Fitting a nanobody to a four helix bundle protein

Arginine and lysine are awkward things to bind, because each carries a positive charge at the end of a flexible, partly greasy chain. The site considered here, on a four helix bundle protein from Bacteroidota, mixes them with hydrophobic residues, so a binder has to cover oily surface without stranding charges away from water.

Target sequence: MKIDRPYEQLPVWKNLMEFVKMIYMVTSTFPPDEKEGITRKLRNSVTDIPVFIASGVSSRISIDSKPFLQQASSALMQTETLLLISMHLSIIQASEFESFQNQILVLNDELQQLIIRIDRKFN

Starting nanobody sequence: QVQLQESGGGLVQAGGSLRLSCAASGTITSTYDMGWYRQAPGKEREFVAAILYTGLTLYADSVKGRFTISRDNAKNTVYLQMNSLKPEDTAVYYCAVDVYNKRTREWTRYWGQGTQVTVSS

Predicted starting complex, target first:
């Protein structure tokens, strides 16, 4: 029986789970020589995002949640950077990068809104 | 505009419990967070607890594990269950509502009038 955690109800969580799936799908087509290279780095960075959110948003949020959410934002930017590198290496097309970047903009906005809401309570 | 009315304050012995209520009325047309703040004599108003529009809860470290915030969306009412009260919890408790206006991208905070909580030793 699955237990539903509070962070699973966040709009950012649902969008992020789809984004993680899409990164795994696109990296499955990456050159085999990159298995221990950019494929691994992308999968590590993209999976860190929800792990940091879960660490910061358990059953209760506190001011201590903010550093974890900031780490999630950093991991999201690392993912974007690795996708940009993949485009410059011609591993993905510019249209693919632009699609991912648009999704990252939405995810980052949702994450920043959560950080802002926490800040407003304590300040 | 939003109007807030707190109730449930009073005098209680240390170790006791109180339940505060805050009813919101007026025009609330978007997502909003509800919460409690407190101000002891000679101190700045400080955050106590909040419940976000998503249902997620936040607590100040000083009340964690002792206070529980909950919400009745049908009544636009937030509750603060305060258990294991200490003299340090003595303060005026204020209800607050944070409303985000998507059109103007502005946050507005509305305050209640406050309710006194006094915890005797």
């Amino acid at each position: 029986m699955k237990i539903d955690r509070p962070y699973e109800q966040l709009p950012v969580w649902k969008n992020l789970m789809e984004f993680v799936k899409m990164i795994y799908m696109v990296t499955s087509t990456f050159p085999p020589d990159e298995k221990e290279g950019i494929t691994r780095k992308l999968r590590n960075s993209v999976t860190d995002i929800p792990v940091f959110i879960a660490s910061g948003v358990s059953s209760r949020i506190s001011i201590d949640s903010k550093p974890f959410l900031q780490q999630a934002s950093s991991a999201l930017m690392q993912t974007e950077t690795l996708l940009l590198i993949s485009m410059h290496l011609s591993i993905i097309q510019a249209s693919e990068f632009e699609s991912f970047q648009n999704q990252i903009l939405v995810l980052n906005d949702e994450l920043q809104q959560l950080i802002i809401r926490i800040d407003r309570k304590f300040n | 505009q939003v109007q807030l009315q707190e109730s449930g304050g009073g005098l209680v012995q240390a170790g006791g419990s109180l339940r505060l209520s805050c009813a919101a009325s007026g025009t609330i047309t978007s997502t909003y967070d509800m919460g409690w703040y407190r101000q002891a004599p000679g101190k700045e108003r400080e955050f106590v607890a909040a419940i976000l529009y998503t249902g997620l809860t936040l607590y100040a470290d000083s009340v964690k594990g002792r206070f529980t915030i909950s919400r009745d969306n049908a009544k636009n009412t937030v509750y603060l269950q305060m258990n294991s009260l200490k003299p340090e919890d003595t303060a005026v408790y204020y209800c607050a509502v944070d409303v985000y206006n998507k059109r103007t991208r502005e946050w507005t905070r509305y305050w209640g009038q406050g309710t006194q909580v006094t915890v005797s030793s």

All structures and outcomes here are computed, and none has been checked by experiment. Numbering runs sequentially along each chain, not by an antibody scheme. Each round makes replacements in the working design, the best nanobody so far. At first that is the starting sequence, which has no reliably predicted position on the target.

Round 1. Are Leu52 to Gly and Thr57 to Glu, both in the binder's CDR2 loop, likely to make it stickier? Prediction: No, likely less sticky. Neither version settles convincingly on the target, so contacts cannot explain the difference.

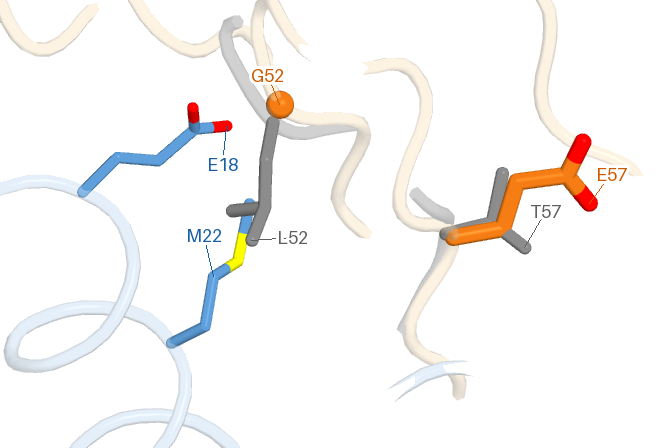
Leu52 to Gly and Thr57 to Glu near target Glu18 and Met22, with the old binder laid onto the new pose, old side chains gray, new ones orange and target residues blue. These views use one predicted model apiece and draw its polar contacts as dashes; the discussion ignores those that don't recur across predictions.

Round 2. Claim: Thr29 to Ser in CDR1 with Thr54 to Asp in CDR2 improves predicted binding. Agree or disagree? Prediction: Disagree; it is about equal. Ser29 makes no lasting contact, while Asp54 rests against target Leu10 and Pro11 and forms a salt bridge with Arg117. That plausible charge pair brings no clear gain, and the starting design stays.

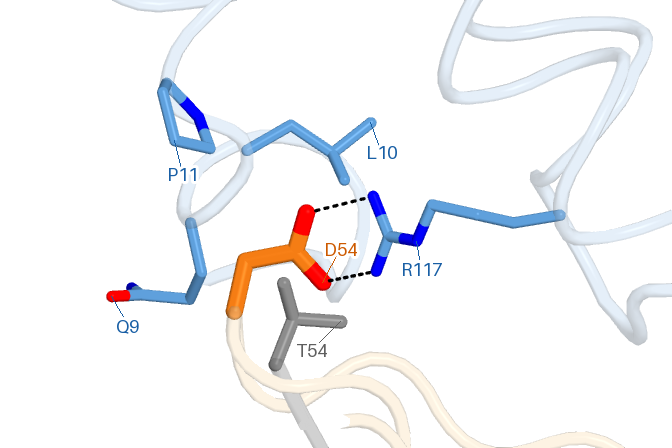
Thr54 to Asp beside target Gln9, Leu10, Pro11 and Arg117.

Round 3. What do Leu52 to Tyr and Thr57 to Tyr do to affinity? Prediction: They reduce it. CDR2 gains two large rings, but the binder still lacks a dependable placement, leaving the cause open.

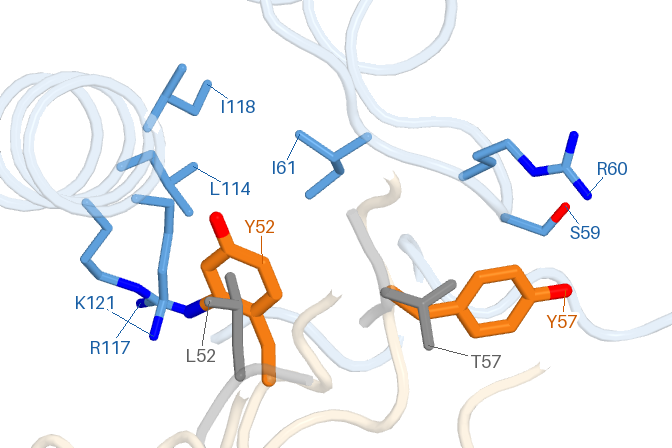
Leu52 to Tyr and Thr57 to Tyr near target Arg60, Ile61, Arg117 and Lys121.

Round 4. Claim: Asp33 to Ser in CDR1 with Leu58 to Gln in CDR2 leaves predicted binding about equal. True or false? Prediction: False; the variant binds worse. It gives up a negative charge and a hydrophobic side chain, with no trustworthy contacts to show which matters.

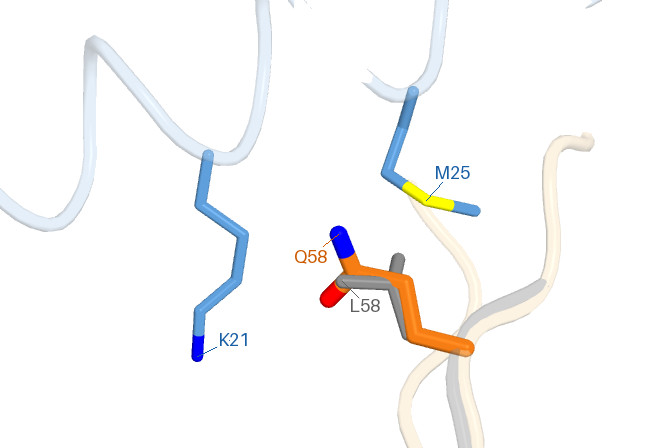
Leu58 to Gln near target Lys21 and Met25, with the old binder laid onto the new pose.

Round 5. Are Thr54 to Met and Tyr59 to Val, both in CDR2, likely to make the binder stickier? Prediction: Yes, likely stickier. The binder now has a defined placement, with Met54 against target Pro11 and Val59 just brushing target Arg60 and Ile61. Flexible, nonpolar methionine plausibly suits the proline ring, though either replacement could be responsible. Both enter the working design.

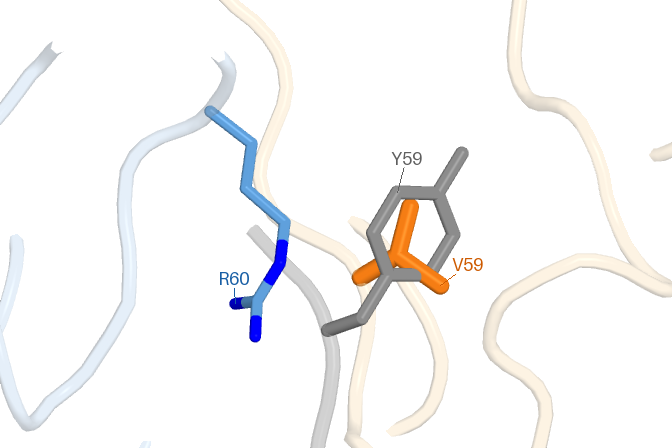
Tyr59 to Val beside target Arg60.

Round 6. Claim: Met54 to Tyr gives a better predicted binder. Agree or disagree? Prediction: Disagree; it binds worse. Methionine lies against target Pro11, whereas the tyrosine variant cannot be placed with confidence. This suggests that a pliable chain fits here better than a rigid ring, and Met54 stays.

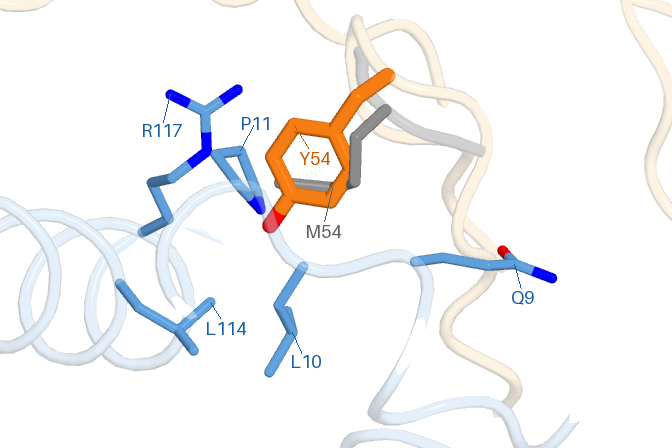
Met54 to Tyr near target Leu10, Pro11, Leu114 and Arg117.

Round 7. What happens to affinity with Leu58 to Phe in CDR2 and Tyr100 to Gly in CDR3? Prediction: It falls. In the working design, Leu58 nestles among target Ile61, Ile118, Lys121 and Phe122, and Tyr100 grazes target Gln113. The variant's placement is uncertain. Phenylalanine may crowd the hydrophobic patch, or glycine may loosen CDR3.

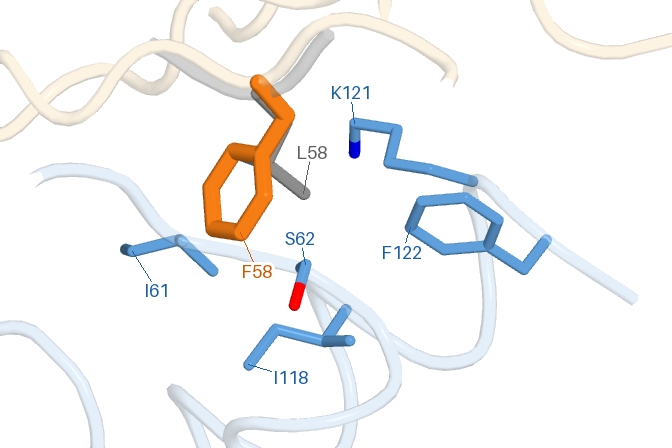
Leu58 to Phe laid onto the earlier pose, among target Ile61, Ile118, Lys121 and Phe122.

Round 8. Claim: Tyr53 to Trp with Thr57 to Pro, both in CDR2, leaves predicted binding about equal. True or false? Prediction: False; the variant binds better. Trp53 keeps tyrosine's contacts with target Pro11 and Arg117 and also reaches Leu114. Pro57 only skims target Ile61, where threonine skims Arg60 too. Elsewhere, binder Leu58 picks up target Ser62, and binder Asp61 approaches the like-charged target Asp64. The broader ring may cover more nonpolar surface, and proline may steady the loop. Both are carried forward.

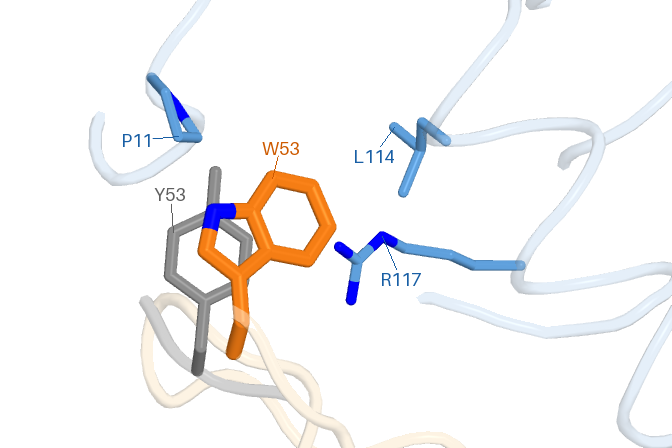
Tyr53 to Trp beside target Pro11, Leu114 and Arg117.

Round 9. Are Thr31 to Lys in CDR1 and Leu52 to Arg in CDR2 likely to make the binder stickier? Prediction: No, likely far less sticky. Thr31 hydrogen bonds to target Arg117 and Leu52 leans on target Ile61, but the variant has no dependable placement. Two added positive charges are probably unwelcome near the target's own arginines and lysine.

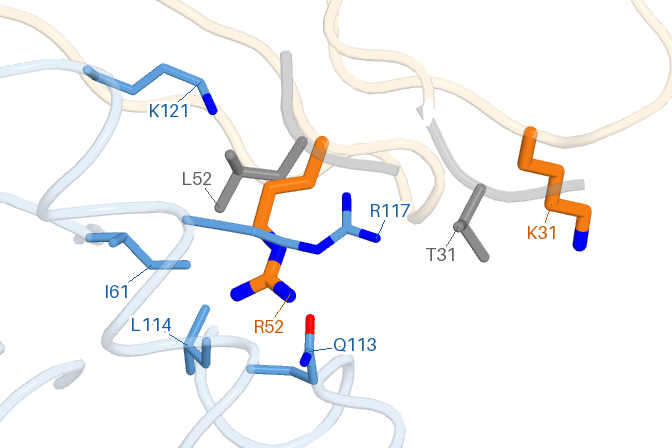
Thr31 to Lys and Leu52 to Arg laid onto the earlier pose, near target Ile61, Arg117 and Lys121.

Round 10. Claim: Leu52 to Tyr with Asp98 to Asn in CDR3 improves predicted binding. Agree or disagree? Prediction: Disagree; it binds far worse. Asp98 forms salt bridges with target Arg120 and Lys121, which neutral asparagine cannot do, and tyrosine may be too bulky for leucine's place against target Ile61. Either could explain why no convincing complex emerges.

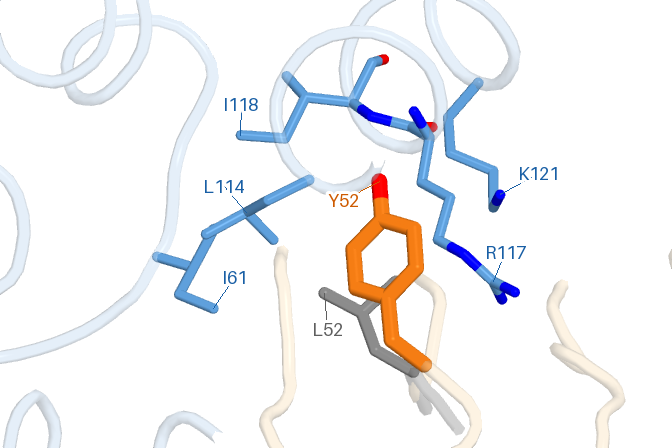
Leu52 to Tyr laid onto the earlier pose, near target Ile61, Leu114 and Ile118.

Round 11. What does Trp107 to Leu, in CDR3, do to affinity? Prediction: It raises it greatly. Both side chains lie against target Ile116, Arg117 and Arg120, but Leu107 adds a backbone hydrogen bond to Arg120. Binder Trp53 now reaches target Gln113, and binder Tyr100 meets target Arg117. The smaller side chain may let the loop seat more snugly.

The gain comes even though binder Asp98 loses its salt bridge to target Arg120 and binder Arg109 nears the like-charged target Lys121. Leu107 joins the working design.

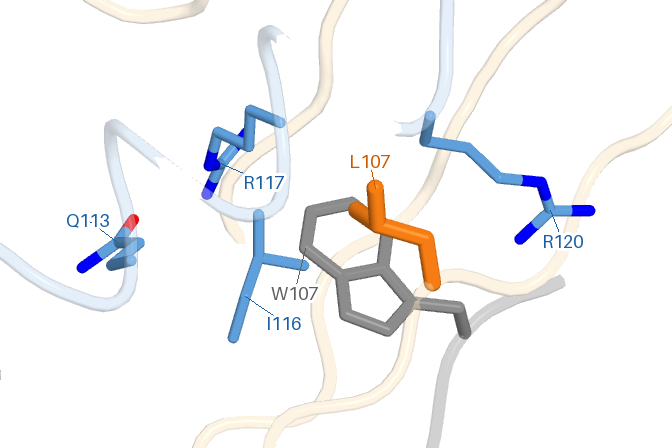
Trp107 to Leu beside target Gln113, Ile116, Arg117 and Arg120.

Round 12. Claim: Pro57 to Tyr with Leu58 to His leaves predicted binding about equal. True or false? Prediction: False; the variant binds far worse. Tyr57, like proline, hardly meets the target. His58 hydrogen bonds to the backbone of target Ile61 and still touches Ile61 and Phe122, but lacks leucine's contacts with Ser62, Ile118 and Lys121. Among other shifts, binder Trp53 loses target Gln113 and Leu114. The new contacts apparently cannot repay the lost packing.

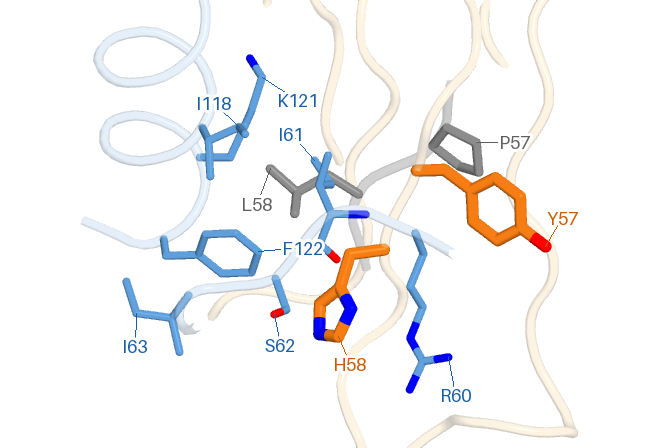
Pro57 to Tyr and Leu58 to His near target Arg60, Ile61, Ile118 and Phe122.

Round 13. Are Pro57 to Thr and Leu58 to Gln likely to make the binder stickier? Prediction: No, likely much less sticky. Thr57 stays at the fringe. Gln58 keeps target Ile61 and Lys121 but lets go of Ser62, Ile118 and Phe122, while binder Tyr37 trades packing against target Lys121 for a hydrogen bond to its backbone. A polar residue again seems ill suited to this patch, though losing proline may contribute.

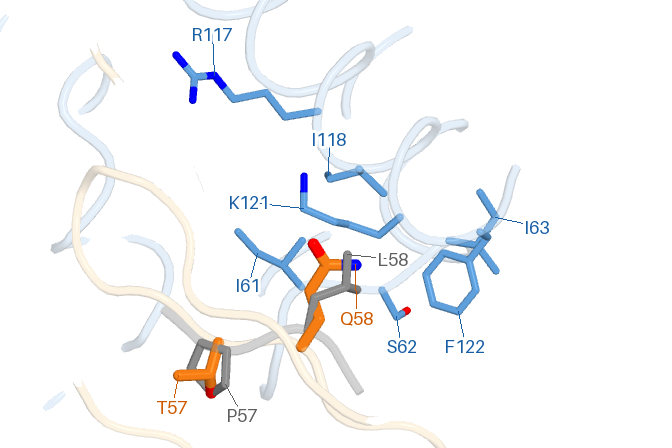
Pro57 to Thr and Leu58 to Gln near target Ile61, Ile118, Lys121 and Phe122.

Round 14. Claim: Asp33 to Leu in CDR1 with Arg105 to Trp in CDR3 gives a better predicted binder. Agree or disagree? Prediction: Disagree; it binds far worse. Asp33 forms salt bridges with target Arg117 and Lys121, and Arg105 forms one with target Asp109. Hydrophobic replacements can supply none of these, which may be why the variant has no clear placement.

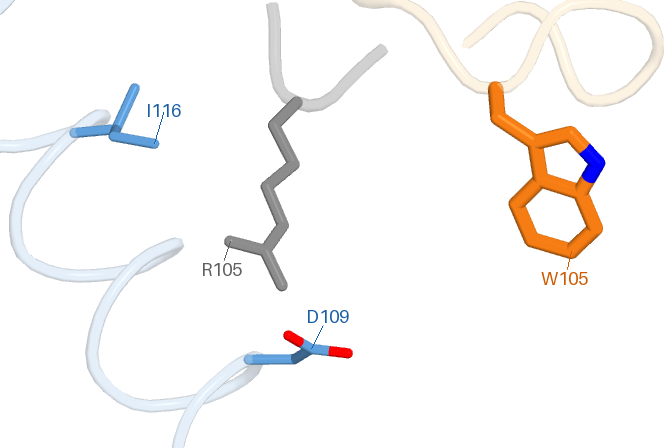
Arg105 to Trp laid onto the earlier pose, beside target Asp109 and Ile116.

Round 15. What do Asp33 to Gln and Tyr100 to Phe do to affinity? Prediction: They reduce it sharply, and the binder's position becomes uncertain. Glutamine is polar but lacks the charge that pairs with target Arg117 and Lys121. Phenylalanine removes the hydroxyl from a ring lying against target Gln113 and Arg117. The lost charge is a reasonable suspect, but the two effects cannot be separated.

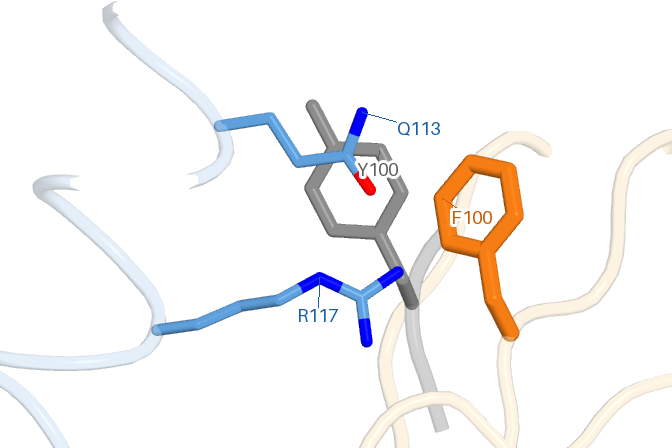
Tyr100 to Phe laid onto the earlier pose, beside target Gln113 and Arg117.

Round 16. Claim: Tyr100 to Asn leaves predicted binding about equal. True or false? Prediction: False; the variant binds far worse. Where tyrosine covers target Gln113 and Arg117, asparagine only grazes Arg117. Binder Leu56 gains target Leu10, but binder Thr31, Tyr37 and Leu52 lose their respective holds on target Arg117, Lys121 and Ile61. The ring seems to support the interface beyond its own contacts.

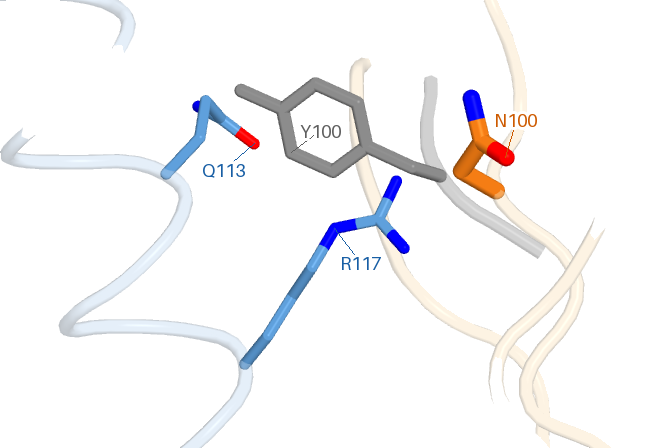
Tyr100 to Asn beside target Gln113 and Arg117.

Round 17. Are Asp98 to Ser and Leu107 to Phe, both in CDR3, likely to make the binder stickier? Prediction: No, likely far less sticky. Serine cannot keep aspartate's salt bridge to target Lys121, and phenylalanine puts an aromatic ring back where leucine fits against target Ile116, Arg117 and Arg120. Both may hurt, but the variant offers no reliable structure to tell.

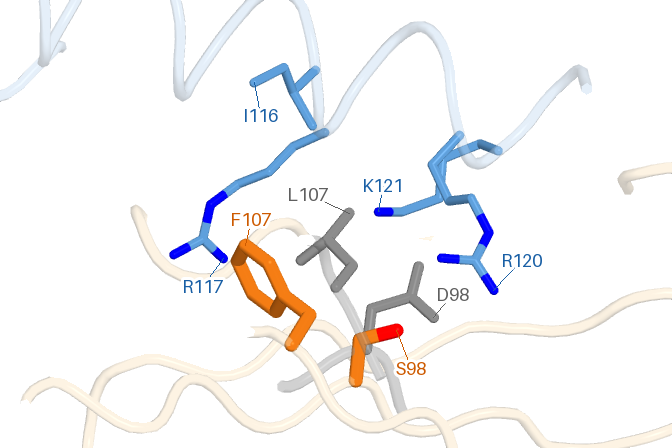
Asp98 to Ser and Leu107 to Phe laid onto the earlier pose, near target Ile116, Arg117, Arg120 and Lys121.

Round 18. Claim: Tyr100 to Ser improves predicted binding. Agree or disagree? Prediction: Disagree; it binds far worse. Serine misses target Gln113 and scarcely reaches Arg117. Although binder Tyr37 and Leu56 gain contacts, Thr31 loses its hydrogen bond to target Arg117, and Trp53 leaves target Gln113 and Leu114. As with asparagine, a small polar group appears unable to stand in for the ring.

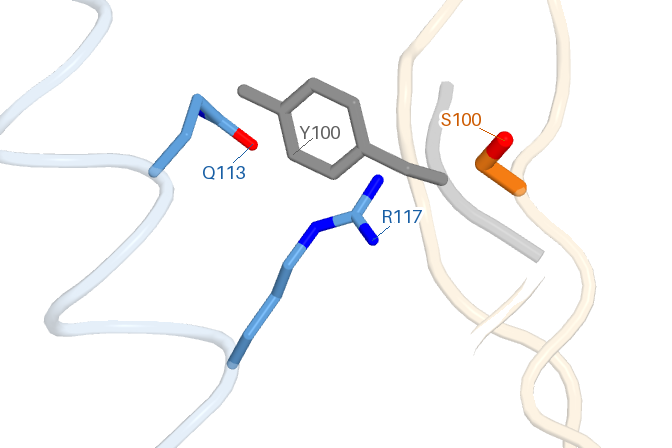
Tyr100 to Ser beside target Gln113 and Arg117.

The best design overall is the one from round 11, which is predicted to bind far better than the start and has a confidently modelled interface. It carries Tyr53 to Trp, Thr54 to Met, Thr57 to Pro, Tyr59 to Val and Trp107 to Leu.

Final nanobody sequence: QVQLQESGGGLVQAGGSLRLSCAASGTITSTYDMGWYRQAPGKEREFVAAILWMGLPLVADSVKGRFTISRDNAKNTVYLQMNSLKPEDTAVYYCAVDVYNKRTRELTRYWGQGTQVTVSS

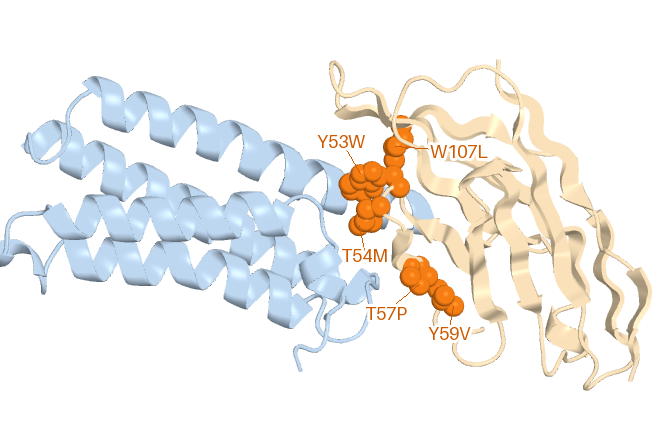
The whole final complex, with the target pale blue, the binder pale orange and side chains that differ from the start as orange spheres.

What does this target want from a binder? The predictions favor answering both the charge and the greasy length of its basic side chains. Binder Asp33 pairs with target Arg117 and Lys121, Asp98 with target Lys121, and Thr31 hydrogen bonds to target Arg117. Binder Trp53, Tyr100 and Leu107 surround that same arginine, while binder Arg105 meets the acidic target Asp109. Hydrophobic contacts complete the surface: binder Leu52, Leu56 and Leu58 gather around target Ile61, Leu58 extends to target Ile118 and Phe122, and the binder's framework residues Tyr37 and Phe47 rest against target Lys121.

Single replacements give the clearest guidance, favoring flexible methionine over tyrosine at binder position 54, tyrosine over small polar residues at 100, and leucine over tryptophan at 107. Paired replacements suggest, less firmly, keeping acids at 33 and 98 and leucines at 52 and 58. The predictions weigh against neutralizing those acids, adding positive charge at 31 and 52, and putting polar or aromatic side chains in place of either CDR2 leucine tested.